Researcher: The target is a bacterial BRCT domain-containing protein: MISGKSFAFTGEMTTMSRKHAQEEVLRRGGSIPSSVTRELDFLVVGSKNSPLINNGNGKKGKKLRKVEELNQRGDKIQIITEGQFIDMLQVEM

The starting antibody Fv, numbered sequentially along each chain, is: VH: QITLKESGPTLVKPTQTLTLTCTVSGFLLADGVMHWIRQPPGKALEWLGVISTSGRTAYNAAFMSRLTITKDNSKNQVVLTMNNMDPVDTATYYCARTLGFKFYFDYWGQGTLVTVSS VL: DIQMTQSPSSLSASVGDRVTITCKASQDIRYYLAWYQQKPGKAPKLLIYDASNRATGVPDRFSGSGYGTDFTFTISSLQPEDIATYFCQQSFSFPLTFGQGTKLEIK

In silico complex, binder last:
């Protein structure tokens, strides 16, 4: 459910620009906070030229590292792929 | 060349269950977002529901208690099941496609007329 | 549910005329509106999406405009093959809803 949920984006997307992705969240009643905090519901990881990278200590983006740290403290931020995000857009309005 | 084709019974008795199949070609069903839409004679089109690329569904609340949409990507088929048919459900039924998250229908099937009468 | 009210319900015009059809949404739908052409016995065909963009292969005599609640579809110079019913569709929220259509005939 997008309505009432907050979203952040990291990595480039293949399907649309980040600005367009944020607009689709907003028109569905979601929010786009200015920073990643423990209250974030979803982090969307773009798949363009930089698929999900989790090799333990490598090329993670700043937002992904922050979310992983918050979740280790017990927060429940969902990390979702671009494909999972697009699927939410296909059935939630 | 993209094509969509509806198939199934053209006559259904009241209370019976309607099952319609939409067979697609020219694209991978796994990449398509598929909808069912109907048009009662002389009336506006009515959106029934959608099935996402991953198989999740959303239904028009007016029909959701008796409506199921499923698909089989390997057979290129999307299936509409509608229980407890009534004469007011007489309509031409269409399957149609949208791309990604945009909800305008770039391809439609020819439609199939389903008549519900005793 | 967002109601789409289309006018006129039918229209007669001559070849070469400018034809205008309107569609009004019961609430603000921004630009999330499409126009379709449906010829008798055939599937609808997408002409205009996002209020003003022509779909691929659609002749430039077809155009759309509007934002918010009031939308206009125009055929700049009517051709004989344009005999059809035309209808709008909002894509702003579920359930997706359609105008009742405008039946266009040639005099």
């Amino acid at each position: 459910m997008i309505s009432g949920k907050s979203f952040a984006f990291t990595g480039e997307m293949t399907t649309m620009s980040r600005k367009h992705a944020q607009e689709e969240v907003l028109r569905r009643g979601g929010s786009i906070p200015s920073s990643v905090t423990r209250e974030l519901d979803f982090l969307v990881v773009g798949s363009k030229n930089s698929p999900l990278i989790n090799n333990g200590n490598g090329k993670k983006g700043k937002k992904l590292r922050k979310v992983e740290e918050l979740n280790q403290r017990g927060d429940k931020i969902q990390i979702i792929t671009e494909g999972q995000f697009i699927d939410m857009l296909q059935v939630e309005m | 060349q993209i094509t969509l084709k509806e198939s199934g019974p053209t006559l259904v008795k009241p209370t019976q269950t309607l099952t319609l199949t939409c067979t697609v070609s020219g694209f991978l069903l796994a990449d398509g977002v598929m909808h069912w839409i109907r048009q009662p004679p002389g009336k506006a089109l009515e959106w029934l529901g959608v099935i996402s690329t991953s198989g999740r569904t959303a239904y028009n609340a007016a029909f959701m208690s008796r409506l199921t949409i499923t698909k089989d990507n390997s057979k290129n088929q999307v299936v509409l099941t509608m229980n407890n048919m009534d004469p007011v459900d007489t309509a031409t039924y269409y399957c149609a496609r949208t791309l990604g998250f945009k909800f305008y229908f770039d391809y439609w099937g020819q439609g199939t007329l389903v008549t519900v009468s005793s | 549910d967002i109601q789409m009210t289309q006018s006129p319900s039918s229209l007669s015009a001559s070849v070469g005329d400018r034809v205008t059809i309107t569609c009004k949404a019961s609430q603000d739908i921004r630009y999330y509106l499409a126009w379709y052409q449906q010829k008798p016995g055939k599937a609808p065909k997408l002409l205009i999406y996002d209020a003003s963009n022509r779909a691929t292969g659609v002749p430039d005599r077809f155009s759309g405009s509007g934002y918010g609640t009031d939308f206009t579809f125009t055929i700049s110079s009517l051709q004989p093959e344009d005999i059809a019913t035309y209808f709008c569709q909002q894509s702003f929220s579920f359930p997706l809803t359609f105008g009742q259509g405008t039946k266009l005939e040639i005099k």

Modeller: All structures and binding effects here are computed predictions, not experimental measurements.

Researcher: What does tyrosine in place of heavy Arg56, in CDR-H2, do?

Modeller: It is predicted to diminish binding greatly. Arginine forms salt bridges with target Asp87 and Glu92 and rests against Val91. The variant cannot be placed reliably, plausibly because neutral tyrosine cannot balance those acids.

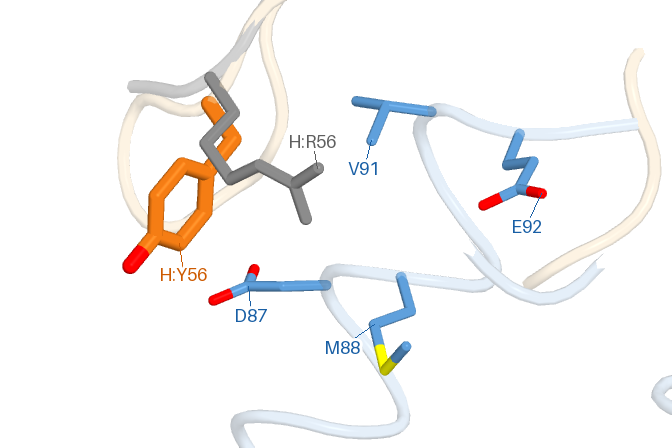
Tyrosine (orange) in place of heavy Arg56 (gray), with target Asp87, Val91 and Glu92 (blue). These views use one predicted model apiece and draw its polar contacts as dashes; the discussion ignores those that don't recur across predictions.

Researcher: And phenylalanine in place of heavy Ser54, in the same loop?

Modeller: Predicted binding is about the same. Serine's hydrogen bond to target Asp87 gives way to a backbone one, and the ring meets Gly83, Gln84 and Asp87. Light Ser91 loses its backbone bond to target Arg27, perhaps offsetting that. Serine stays.

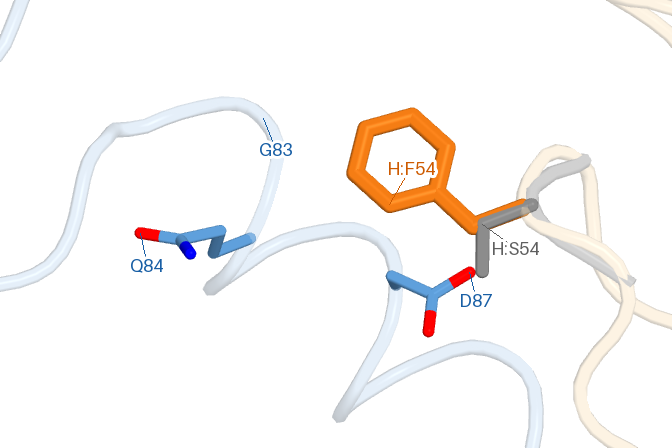
Phenylalanine in place of heavy Ser54, with target Gly83, Gln84 and Asp87.

Researcher: Alanine in place of heavy Ser52, with asparagine in place of heavy Ser54?

Modeller: That is a poorer predicted binder, with no dependable pose. Both serines hydrogen-bond to target Asp87, and Ser52 also touches target Gln90. Losing their hydroxyls may be the cost, but neither change is isolated.

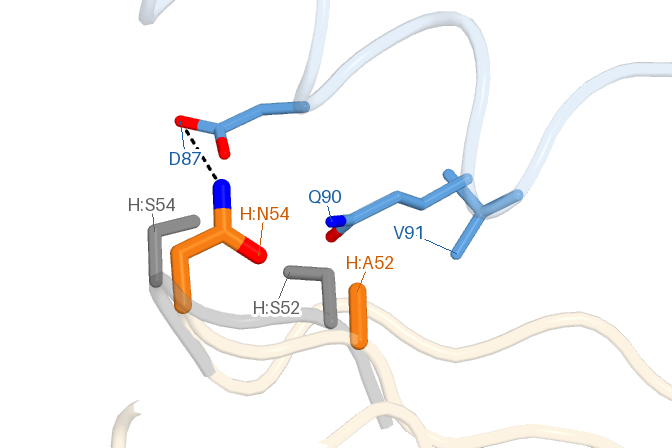
Alanine and asparagine in place of heavy Ser52 and Ser54, with target Asp87 and Gln90.

Researcher: What about that asparagine with leucine in place of heavy Val33, in CDR-H1?

Modeller: The pair is computed to be highly unfavorable. Valine sits against target Gln90, where a longer leucine might crowd, though there is no trustworthy structure to confirm it.

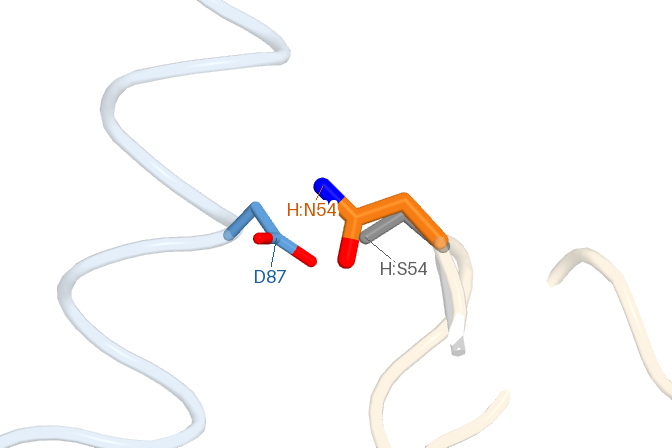
Asparagine in place of heavy Ser54, overlaid on the earlier pose, with target Asp87.

Researcher: In CDR-L3, arginine in place of light Ser91 and tyrosine in place of light Phe94?

Modeller: Predicted binding hardly moves, so neither is kept. Arginine retains the backbone bond to target Arg27 and adds a salt bridge to Glu24, but repulsion from Arg27 may cancel the benefit. Tyrosine preserves the ring's packing against target Val91 and Met93 and hydrogen-bonds to the Gln90 backbone.

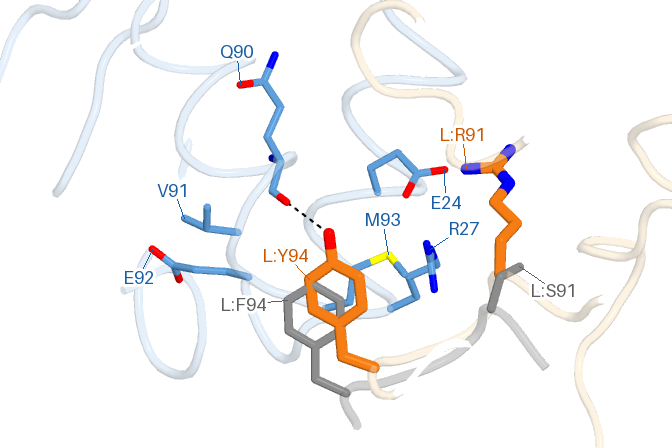
Arginine and tyrosine in place of light Ser91 and Phe94, with target Glu24, Arg27, Gln90 and Met93.

Researcher: Lysine in place of light Ser93?

Modeller: It is computed to be neutral and is set aside. Either residue only grazes target Met93.

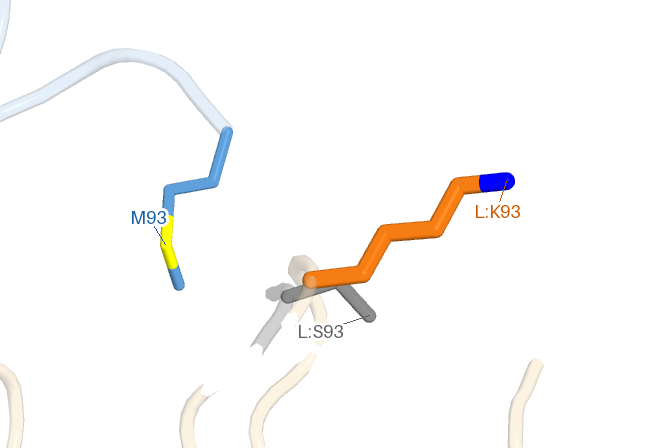
Lysine in place of light Ser93, with target Met93.

Researcher: In CDR-H3, threonine in place of heavy Phe101?

Modeller: Predicted binding stays level, and phenylalanine remains. Its ring covers target Met16, His20, Glu24, Ile86 and Leu89, while threonine reaches only Ile86 and Leu89. The wider coverage apparently adds little.

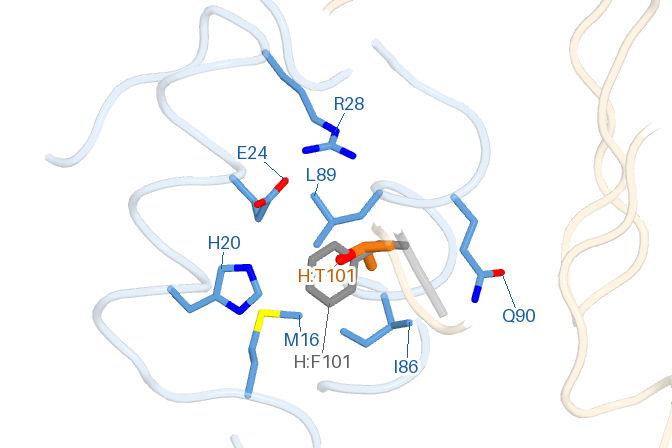
Threonine in place of heavy Phe101, with target Met16, His20, Glu24, Ile86 and Leu89.

Researcher: Arginine in place of heavy Ser52, with serine in place of heavy Arg56?

Modeller: This is a far poorer predicted binder, and its placement is uncertain. The swap disturbs both serine's hydrogen bond to target Asp87 and arginine's salt bridges. Net charge is unchanged, so where each side chain sits probably matters.

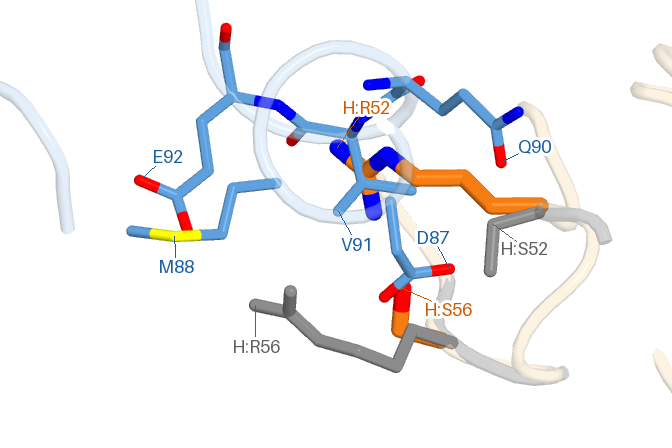
Arginine and serine in place of heavy Ser52 and Arg56, overlaid on the earlier pose, with target Asp87 and Glu92.

Researcher: Isoleucine in place of heavy Phe101, with valine in place of light Phe94?

Modeller: Together they are predicted to diminish binding sharply, leaving no reliable pose. Since heavy position 101 tolerates threonine, the likelier cause is losing the light-chain ring against target Val91 and Met93.

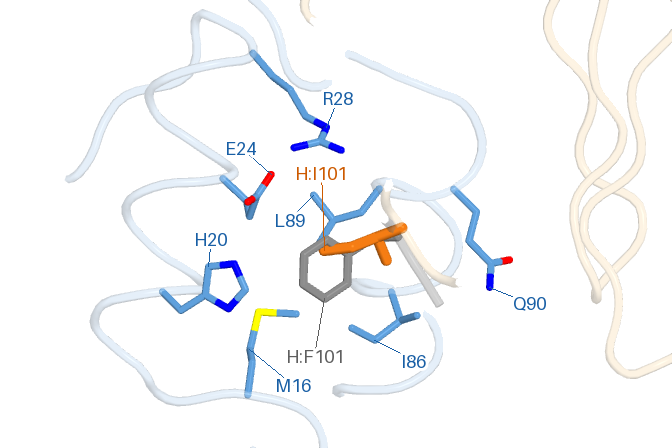
Isoleucine in place of heavy Phe101, with target Met16, Ile86 and Leu89.

Researcher: And that isoleucine with lysine in place of light Ser93?

Modeller: The pair is predicted to boost binding, and both enter the working design. Isoleucine touches target Met16, Glu24 and Leu89, giving up His20 and Ile86, while lysine still only brushes Met93. Light Phe94 gains contact with target Glu92 and a backbone-to-backbone hydrogen bond with Met93. That may outweigh losing heavy Arg56's bridge to target Glu92 and light Ser91's bond to target Arg27. Lysine alone is neutral, so isoleucine seems to matter, though it may need its partner.

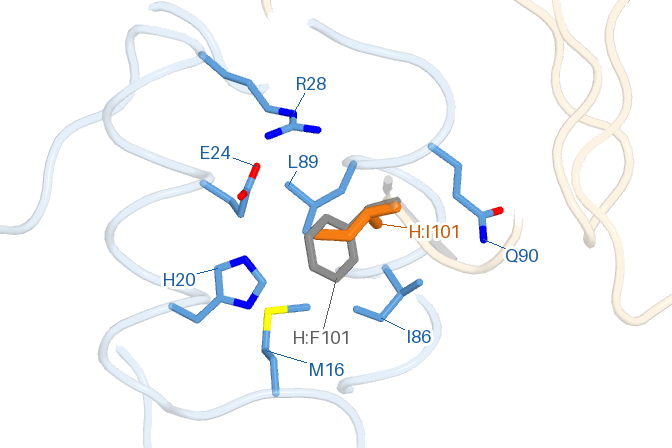
Isoleucine in place of heavy Phe101, with target Met16, Glu24 and Leu89.

Researcher: Leucine in place of heavy Phe103, also in CDR-H3?

Modeller: The prediction is essentially unchanged, so phenylalanine stays. Leucine holds target Met93 but loses Gln90. In possible compensation, heavy Arg56 regains target Glu92 and heavy Ile101 reaches target Ile86.

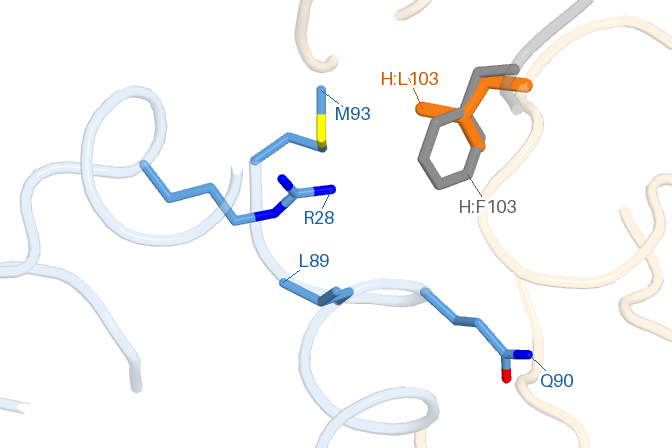
Leucine in place of heavy Phe103, with target Gln90 and Met93.

Researcher: Leucine in place of light Phe94?

Modeller: That is computed to be strongly unfavorable. Phenylalanine lies against target Val91, Glu92 and Met93, its backbone bonded to Met93, whereas the variant has no convincing pose. Hydrophobicity alone seems insufficient here.

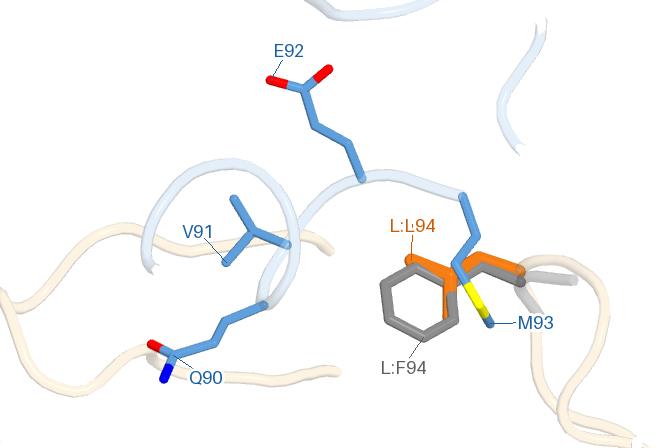
Leucine in place of light Phe94, with target Val91, Glu92 and Met93.

Researcher: Lysine in place of heavy Gly100, in CDR-H3?

Modeller: It gives a better predicted binder and joins the working design. Both residues make the same backbone hydrogen bond to target Gln90, so the contacts do not explain the gain.

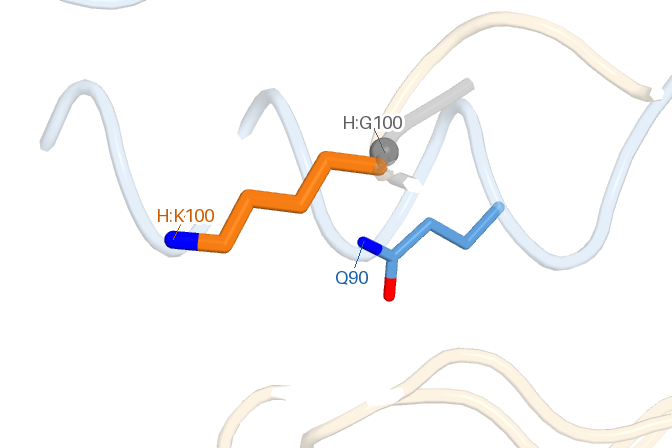
Lysine in place of heavy Gly100, with target Gln90.

Researcher: With that lysine present, how does leucine in place of light Phe94 fare?

Modeller: It is again predicted to diminish binding, though less severely. Leucine touches only target Met93, losing Val91, Glu92 and the backbone bond. Heavy Arg56 recovers its bridge to target Glu92, apparently too little to replace the flat ring.

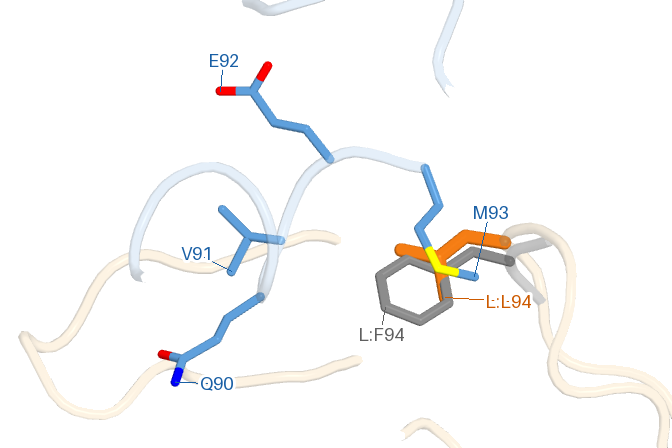
Leucine in place of light Phe94, with target Val91, Glu92 and Met93.

Researcher: Threonine in place of heavy Ser52, with tyrosine in place of heavy Ile101?

Modeller: The result is a much poorer predicted binder. Threonine keeps serine's contacts with target Asp87 and Gln90 and adds Val91. Isoleucine by now touches target Met16 and Ile86, whereas tyrosine meets Thr15 and Met16. Light Phe94 loses its backbone bond to target Met93, so added bulk at either position may shift the fit.

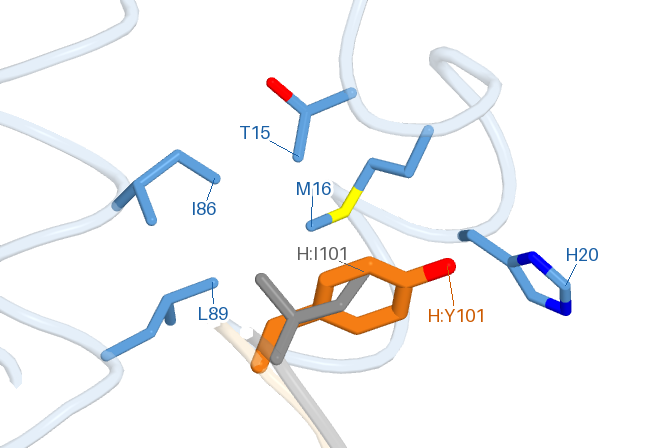
Tyrosine in place of heavy Ile101, with target Thr15, Met16 and Ile86.

Researcher: What does phenylalanine in place of heavy Ser54 do in this working design?

Modeller: It is computed to be favorable and is kept. As in the second round, it trades serine's bond to target Asp87 for a backbone one and lies across Gly83, Gln84 and Asp87. This time heavy Thr53 also gains a hydrogen bond to target Asp87 and nothing is lost elsewhere, which may explain the difference.

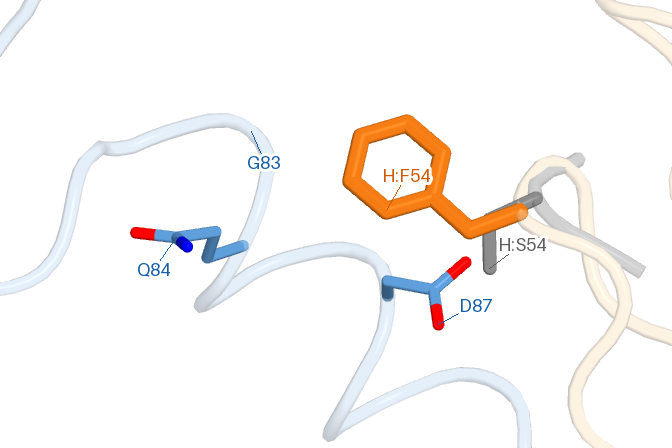
Phenylalanine in place of heavy Ser54, with target Gly83, Gln84 and Asp87.

Researcher: Which design is best overall?

Modeller: The one carrying heavy Phe54, Lys100 and Ile101 with light Lys93. It is a far better predicted binder than the start, with moderate confidence in its modelled interface: VH: QITLKESGPTLVKPTQTLTLTCTVSGFLLADGVMHWIRQPPGKALEWLGVISTFGRTAYNAAFMSRLTITKDNSKNQVVLTMNNMDPVDTATYYCARTLKIKFYFDYWGQGTLVTVSS VL: DIQMTQSPSSLSASVGDRVTITCKASQDIRYYLAWYQQKPGKAPKLLIYDASNRATGVPDRFSGSGYGTDFTFTISSLQPEDIATYFCQQSFKFPLTFGQGTKLEIK

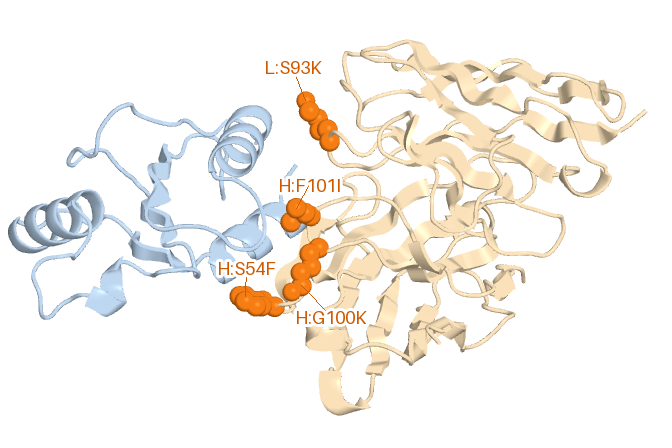
The final complex, with the target pale blue, the binder pale orange and changed side chains as orange spheres.

Researcher: What does this target want from a binder?

Modeller: The predictions favor a grip on the target's helical Asp87, Gln90 and Val91 and its tail, Glu92 and Met93. Around Asp87, that means small hydroxyl residues at heavy 52 and 53, positively charged arginine at heavy 56 and, depending on context, phenylalanine at heavy 54. Heavy Val33 and the backbone of heavy 100, where lysine beats glycine, meet target Gln90. The tail favors an aromatic ring at light 94, while light Tyr32 and the light Phe92 backbone hold target Arg27.

Heavy 101 and 103 need no ring, and isoleucine at 101 does well alongside light Lys93. The predictions advise against replacing heavy Arg56 or putting an aliphatic residue at light 94. Replacing heavy Ser52 or enlarging heavy Val33 also looks risky, though that evidence comes only from paired changes.